Engineer: How does a nanobody grip a surface of small polar side chains, prolines and a flexible, charged lysine? The target is the CS1 type fimbrial major subunit from the Burkholderia cepacia complex.

Target sequence: MTTKRIMLAIGAVTMTMAGLAHADTTSQTINIRADVPSGSSYIQPLDGWNAHTNVKFNYDVFSKKLQAPQPIALQMQNDQGGGKGGVINASLAEPAVLSDGTSGDDIPVAVTISSKSVPTAVTLTTTPQPIYNDAAGAVNNGSLAMSADASKTPNLGTHYEGTVDLVFDFQPATSS

Starting nanobody, numbered sequentially along the chain: EVQLVESGGGLVQAGGSLRLSCVASGIISSTDALAWYRQPPGNERDWVATILGGKTYYADSVKGRFTVSRDNAKNTLYLQMNSLEPEDTATYYCWDFDEGIWGQGTLVTVSS

Predicted starting complex, target first:
């Protein structure tokens, strides 16, 4: 089992947050059986994480709401070798929010992923959910979308920022 | 280069119907996996419908009112929208899973 952690900065942020690069097999302390895969397991934007390090929501004067950024096109694969694929589960390490630094009301951010093998929108929570399930381990394109909670009215004249901390878990197709 | 071009948007009164088209052009490896999304004013791009290998999938908010279909001879994805409501007002986008690309969108405005 290999876990990758990727961090996206959201909001009107001038700071750059580099996503965690996959450097090696992530070791889990609880009940991990590590089989070395002979294939390829990854998830990334089509143009790389660096192009999406800073994501900006814009204020829409007419609706008085934060405008969602354009979705990010993704490419993903869980190829376990030998013609076998797998599942990619996704979760948020913590709830995604935009904060103005003032106490009280953060603006929740919904994060949604789709892929060819899971072709409906999957809204992420802190509980892992499958976003890729390809028995042959084919490359899937997909999308990552973010939206600010429309029930919250942002404070005018302030700066909102936050992070989205994504966790991906790669499993073989036959898990018990 | 593959491009997706949406059309058929416009102004319609509540209860009306529109049919959107998404035409794929250029050198295409596949048109088997296509979807419609929409972005209402106020910043949500929501999934609407997917067609994948002849199977269709719909968001709960549009089931029974919207029908996705494809004309294989024309490489065209359609979205038939019936019983339109003001909440359906949005820019509608076509997405191609195999090419990993979006169209530029077509605006639908539903007036009461």
């Amino acid at each position: 089992m290999t876990t990758k952690r990727i961090m996206l900065a959201i909001g009107a942020v001038t700071m750059t947050m580099a996503g965690l690069a996959h450097a090696d097999t992530t070791s889990q302390t609880i009940n991990i059986r590590a089989d070395v895969p002979s294939g390829s397991s990854y998830i990334q934007p089509l143009d790389g994480w660096n192009a999406h390090t800073n994501v900006k929501f814009n204020y829409d004067v007419f609706s008085k709401k934060l405008q969602a950024p354009q979705p990010i096109a993704l490419q993903m694969q869980n190829d376990q070798g030998g013609g076998k694929g797998g599942v990619i589960n996704a979760s948020l390490a913590e709830p995604a929010v935009l904060s103005d630094g003032t106490s009280g009301d953060d603006i929740p951010v919904a994060v949604t992923i789709s892929s060819k093998s899971v072709p409906t929108a999957v809204t992420l929570t802190t509980t892992p959910q499958p976003i890729y399930n390809d028995a042959a381990g084919a490359v899937n394109n997909g999308s990552l979308a973010m939206s600010a909670d429309a029930s919250k009215t942002p404070n005018l004249g302030t700066h909102y920022e936050g992070t989205v901390d994504l966790v991906f878990d790669f499993q073989p197709a036959t898990s018990s | 280069e593959v491009q997706l071009v949406e059309s058929g948007g416009g102004l319609v009164q509540a209860g009306g119907s529109l049919r959107l088209s998404c035409v794929a052009s250029g050198i295409i490896s596949s048109t088997d996996a296509l979807a419609w999304y929409r972005q209402p004013p106020g910043n949500e791009r929501d999934w609407v419908a997917t067609i994948l290998g002849g199977k269709t999938y719909y968001a709960d908010s549009v089931k029974g009112r919207f029908t996705v279909s494809r004309d294989n001879a024309k490489n065209t994805l359609y979205l038939q929208m019936n019983s339109l409501e003001p909440e359906d007002t949005a820019t509608y986008y076509c997405w191609d899973f195999d090419e990993g690309i979006w169209g530029q969108g077509t605006l639908v405005t539903v007036s009461s």

Analyst: It has to bury nonpolar surface while giving polar groups partners. No experiment backs these structures or binding outcomes; all are computed. Each variant is compared with the parent, the best design so far.

Engineer: What do F97Y and E99L do in the binder's CDR3?

Analyst: The variant scores level with the parent, which stays. Y97 keeps phenylalanine's contacts with target S114, S115, K116 and P119 and adds a hydrogen bond to S114, while position 99 remains peripheral. Binder D32 also gains a salt bridge to K116, without net benefit.

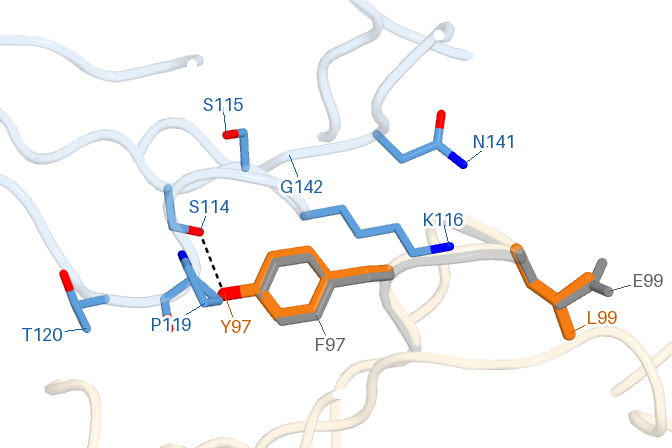
F97Y and E99L near target S114, K116 and N141, with old side chains gray, new ones orange and target residues blue. Here and below, any dashes link polar atoms that lie close in one sampled model; the description keeps to bonds found in a majority of the models.

Engineer: And F97L?

Analyst: It is predicted to impair binding. F97 lies across target S114 to K116 and P119, its backbone hydrogen-bonded to N141, whereas the leucine variant cannot be placed reliably. Leucine probably lacks the broad, flat face this patch suits.

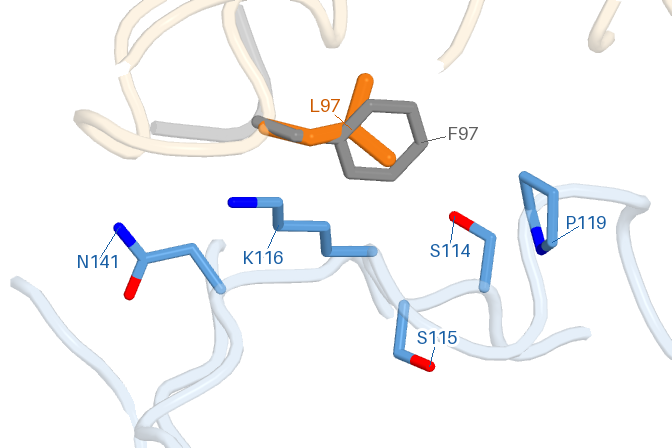
F97L beside target S114, S115, K116, P119 and N141.

Engineer: What about Y57W in CDR2?

Analyst: That scores above the parent and replaces it. Both rings rest against target P119 and T120, and the larger indole may cover them more fully. The gain comes despite binder R45 losing its hydrogen bond to Q70, and W95 its contact with N141.

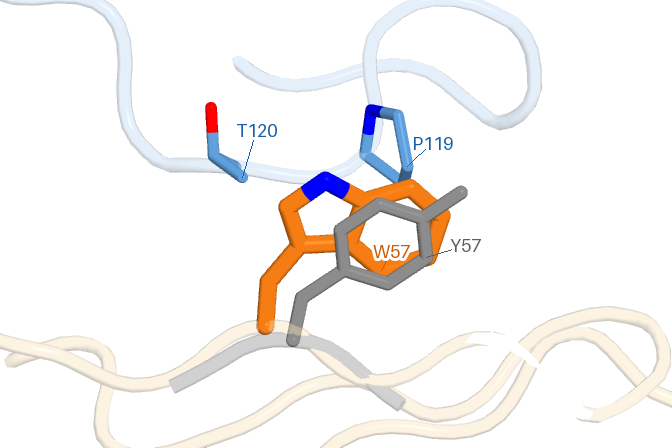
Y57W beside target P119 and T120.

Engineer: Suppose F97L comes with E99P.

Analyst: The pair is computed to be strongly unfavorable, with no dependable binding mode. It removes the F97 ring, and proline may constrain the loop where E99 only grazed target L46 and N141.

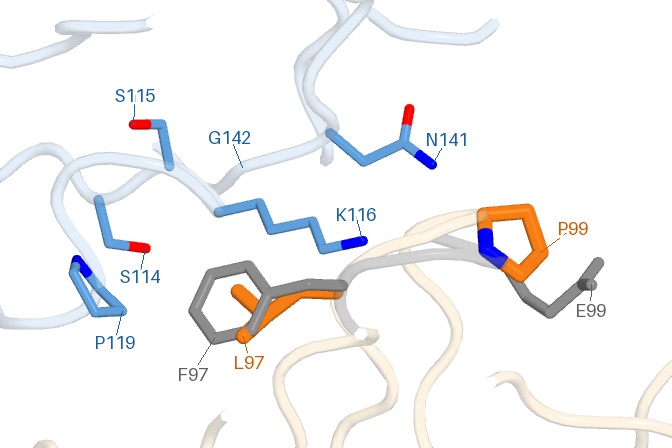
F97L and E99P overlaid on the parent's pose, near target K116, P119 and N141.

Engineer: How does W95F fare in CDR3?

Analyst: Far below the parent. W95 sits against target A73 and G142, and with phenylalanine the placement becomes uncertain. Such small target residues may need a large ring to reach them.

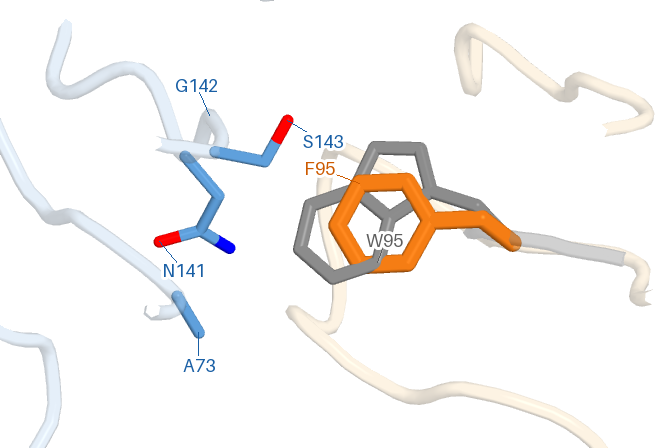
W95F overlaid on the parent's pose, near target A73 and G142.

Engineer: What happens with D98S, also in CDR3?

Analyst: Predicted binding is impaired. D98 forms a salt bridge with target K116 and a backbone hydrogen bond to N141. Neutral serine makes neither, only brushing those residues and G142 in a changed pose, which suggests the charge helps position the loop.

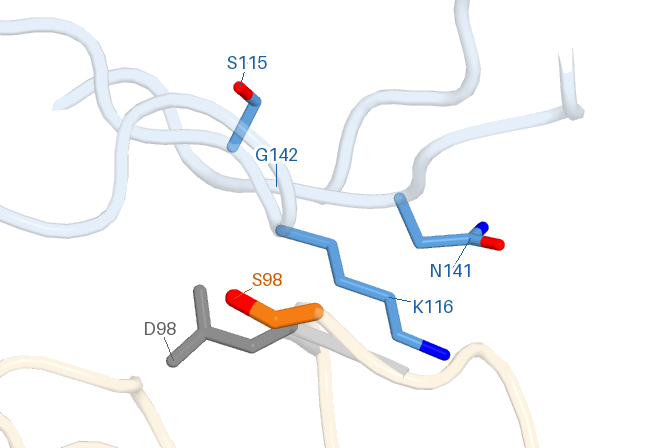
D98S near target K116, N141 and G142, with the parent laid onto the new pose.

Engineer: And A33L in CDR1?

Analyst: It scores far below the parent. A33 touches target K116, and leucine leaves the complex without a reliable arrangement. There may be room for little beyond a methyl group.

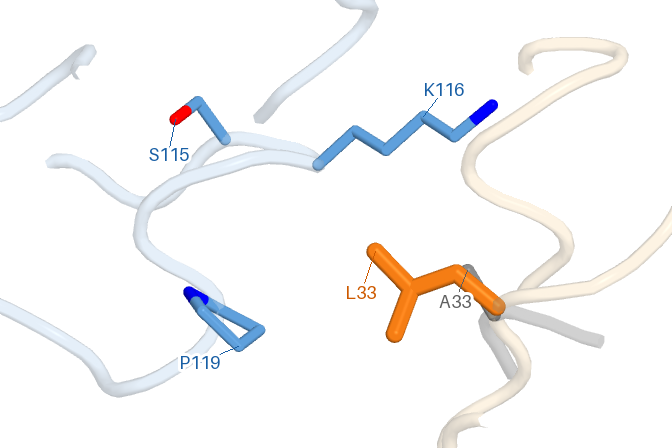
A33L beside target S115, K116 and P119.

Engineer: What about D98E with E99T?

Analyst: Together they are predicted to impair binding severely, and no trustworthy pose emerges. Glutamate keeps the charge, but its extra length may misalign the salt bridge to target K116. The threonine could also contribute.

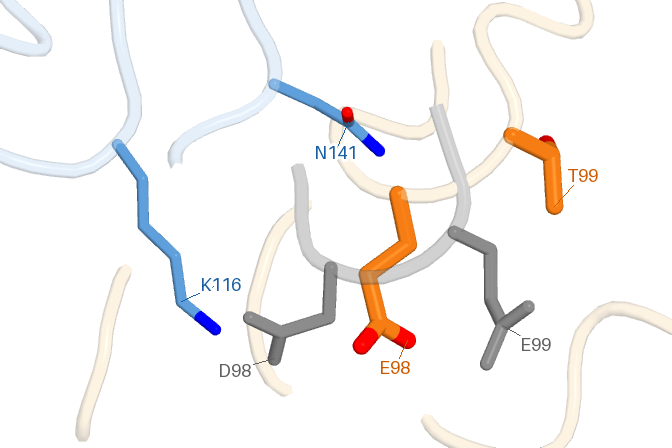
D98E and E99T near target K116 and N141.

Engineer: Does A33Q change things?

Analyst: It is computed to be very unfavorable. Alanine's contact with target K116 gives way to an uncertain placement. Since polar glutamine and nonpolar leucine both lose, size is the likelier problem.

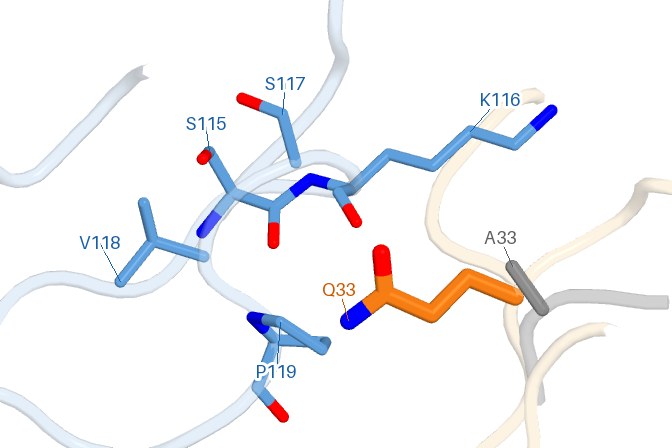
A33Q overlaid on the parent's pose, near target K116 and P119.

Engineer: And F97L combined with D98S?

Analyst: That falls far below the parent, with no well-defined complex. Each edit is unfavorable alone, and together they remove both the ring and the charge that CDR3 sets against target K116.

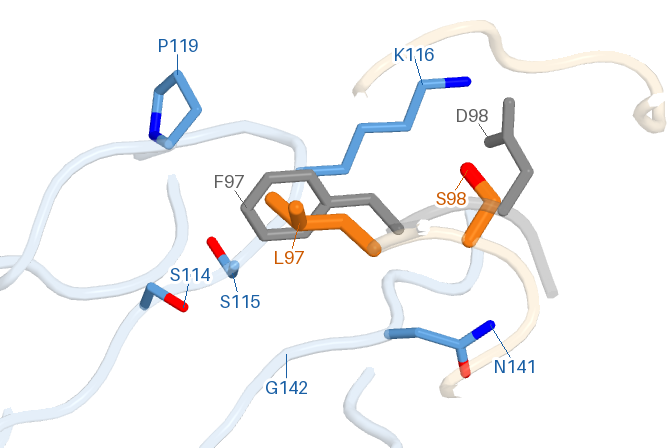
F97L and D98S overlaid on the parent's pose, near target K116, P119 and N141.

Engineer: What does G100A do in CDR3?

Analyst: It is predicted to improve binding and joins Y57W in the parent. Glycine only skims target L46, A73 and N141, while alanine settles against N141. The methyl plausibly fills a small gap and may steady the loop.

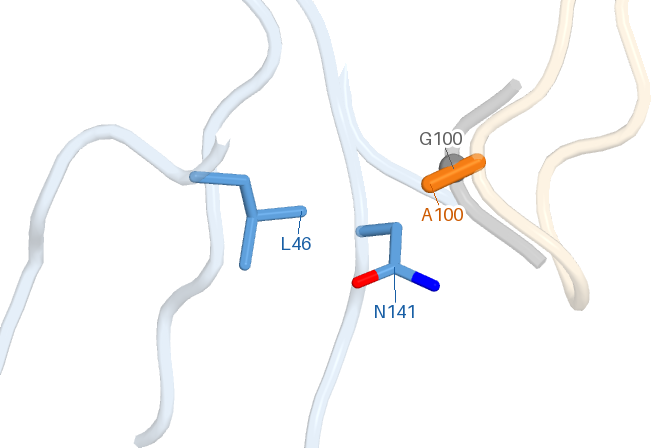
G100A beside target L46 and N141.

Engineer: How about L52F in CDR2 with F97R?

Analyst: The variant scores far below the parent and cannot be positioned with confidence. L52 had only a glancing contact with target K116, whereas F97 lay against it. Arginine there would trade a ring for a like charge, a plausible cause, though neither edit is isolated.

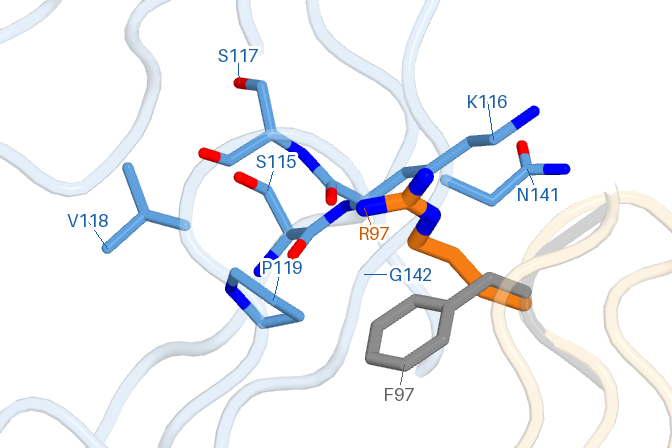
F97R overlaid on the parent's pose, near target K116, P119 and N141.

Engineer: And T31D in CDR1 with T50A in CDR2?

Analyst: They are computed to be favorable, and both carry forward. Unlike T31, which had no stable contact, D31 hydrogen-bonds through its backbone to target K116. A50 keeps threonine's contact with P119 but loses the hydrogen bond to its backbone. Elsewhere, binder Y37 gains a hydrogen bond to S143, and D32 loses a salt bridge to K116. The credit cannot be divided.

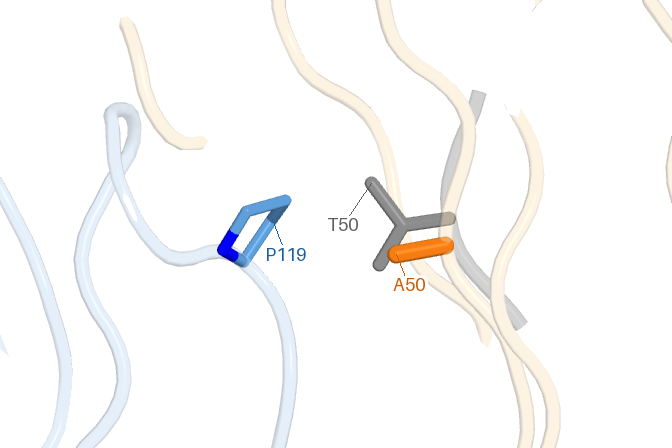
T50A beside target P119.

Engineer: What about S30D in CDR1 with L52F?

Analyst: This scores above the parent and takes its place. F52 rests against target K116, which leucine hardly reached, and an aromatic face suits lysine's hydrocarbon stem and charge. Position 30 makes no lasting contact either way, but added negative charge might help at a distance, so the gain belongs to the pair.

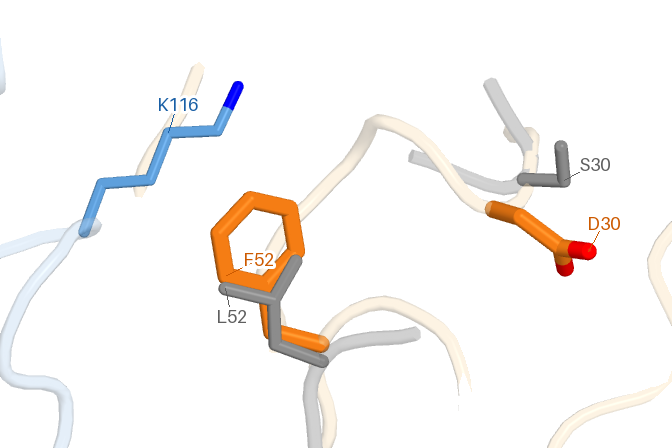
L52F and S30D, with target K116.

Engineer: And D31R?

Analyst: It is predicted to impair binding greatly. D31's backbone bonds to target K116, but the arginine variant has no credible pose. A long positive side chain may crowd or repel that lysine.

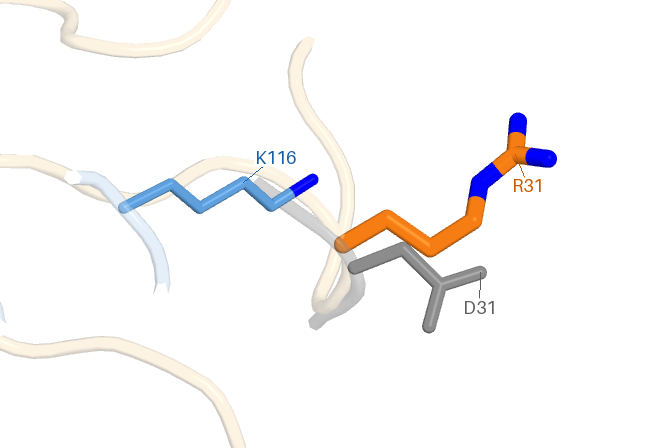
D31R overlaid on the parent's pose, near target K116.

Engineer: What comes of D98W?

Analyst: It scores far below the parent. In a different pose, tryptophan spreads over target S115, K116, P119, N141 and G142 and retains the backbone bond to N141, but the salt bridge is gone. Broader contact apparently cannot replace aspartate's pairing.

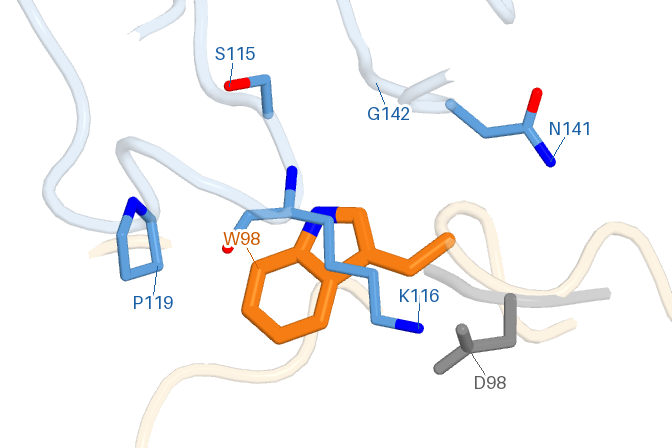
D98W beside target S115, K116, P119, N141 and G142.

Engineer: And F97Y with D98I?

Analyst: The combination is computed to be highly unfavorable. The pose shifts, moving Y97 to target P71, I72, A73 and S143, while I98 lies against S114 to K116 without a salt bridge. Tyrosine was tolerated alongside E99L, so losing aspartate is the likelier cause.

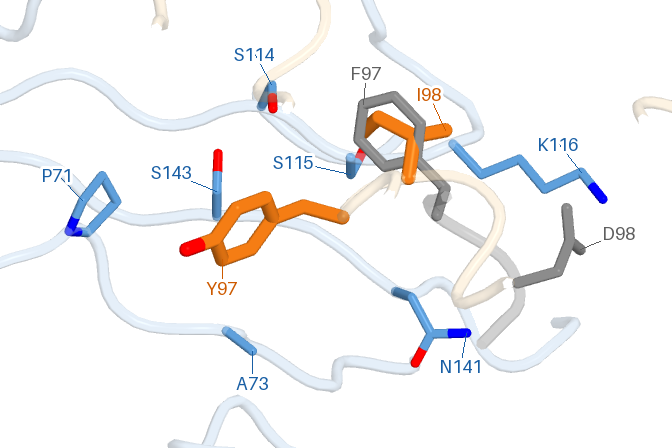
F97Y and D98I near target P71, A73, K116 and S143.

Engineer: Which design stands best overall?

Analyst: The one carrying S30D, T31D, T50A, L52F, Y57W and G100A. It scores far above the start, with a confidently modelled interface.

Final sequence: EVQLVESGGGLVQAGGSLRLSCVASGIISDDDALAWYRQPPGNERDWVAAIFGGKTWYADSVKGRFTVSRDNAKNTLYLQMNSLEPEDTATYYCWDFDEAIWGQGTLVTVSS

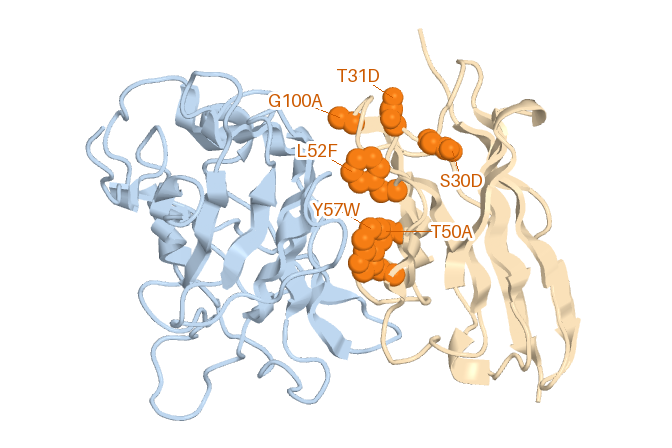
The final complex, with the target pale blue, the binder pale orange and side chains changed from the start as orange spheres.

Engineer: So what does this target want from a binder?

Analyst: The predictions favor surrounding target K116 with an aromatic ring at binder 97, aspartate at 98 and small alanine at 33. D31 and F52 also contact it, though each arrived with a second edit. They favor tryptophan at 57 over target P119 and T120, tryptophan at 95 against G142, and alanine at 100 against N141, with alanine at 50 accepted beside P119.

The unedited framework contributes in the model too: binder Y37 hydrogen-bonds to target S114 and S143, W47 covers P119 to A121, and R45 and W102 meet P71. The predictions argue against bulk at 33, smaller side chains at 95 or 97, replacing D98, and arginine near the target's lysine.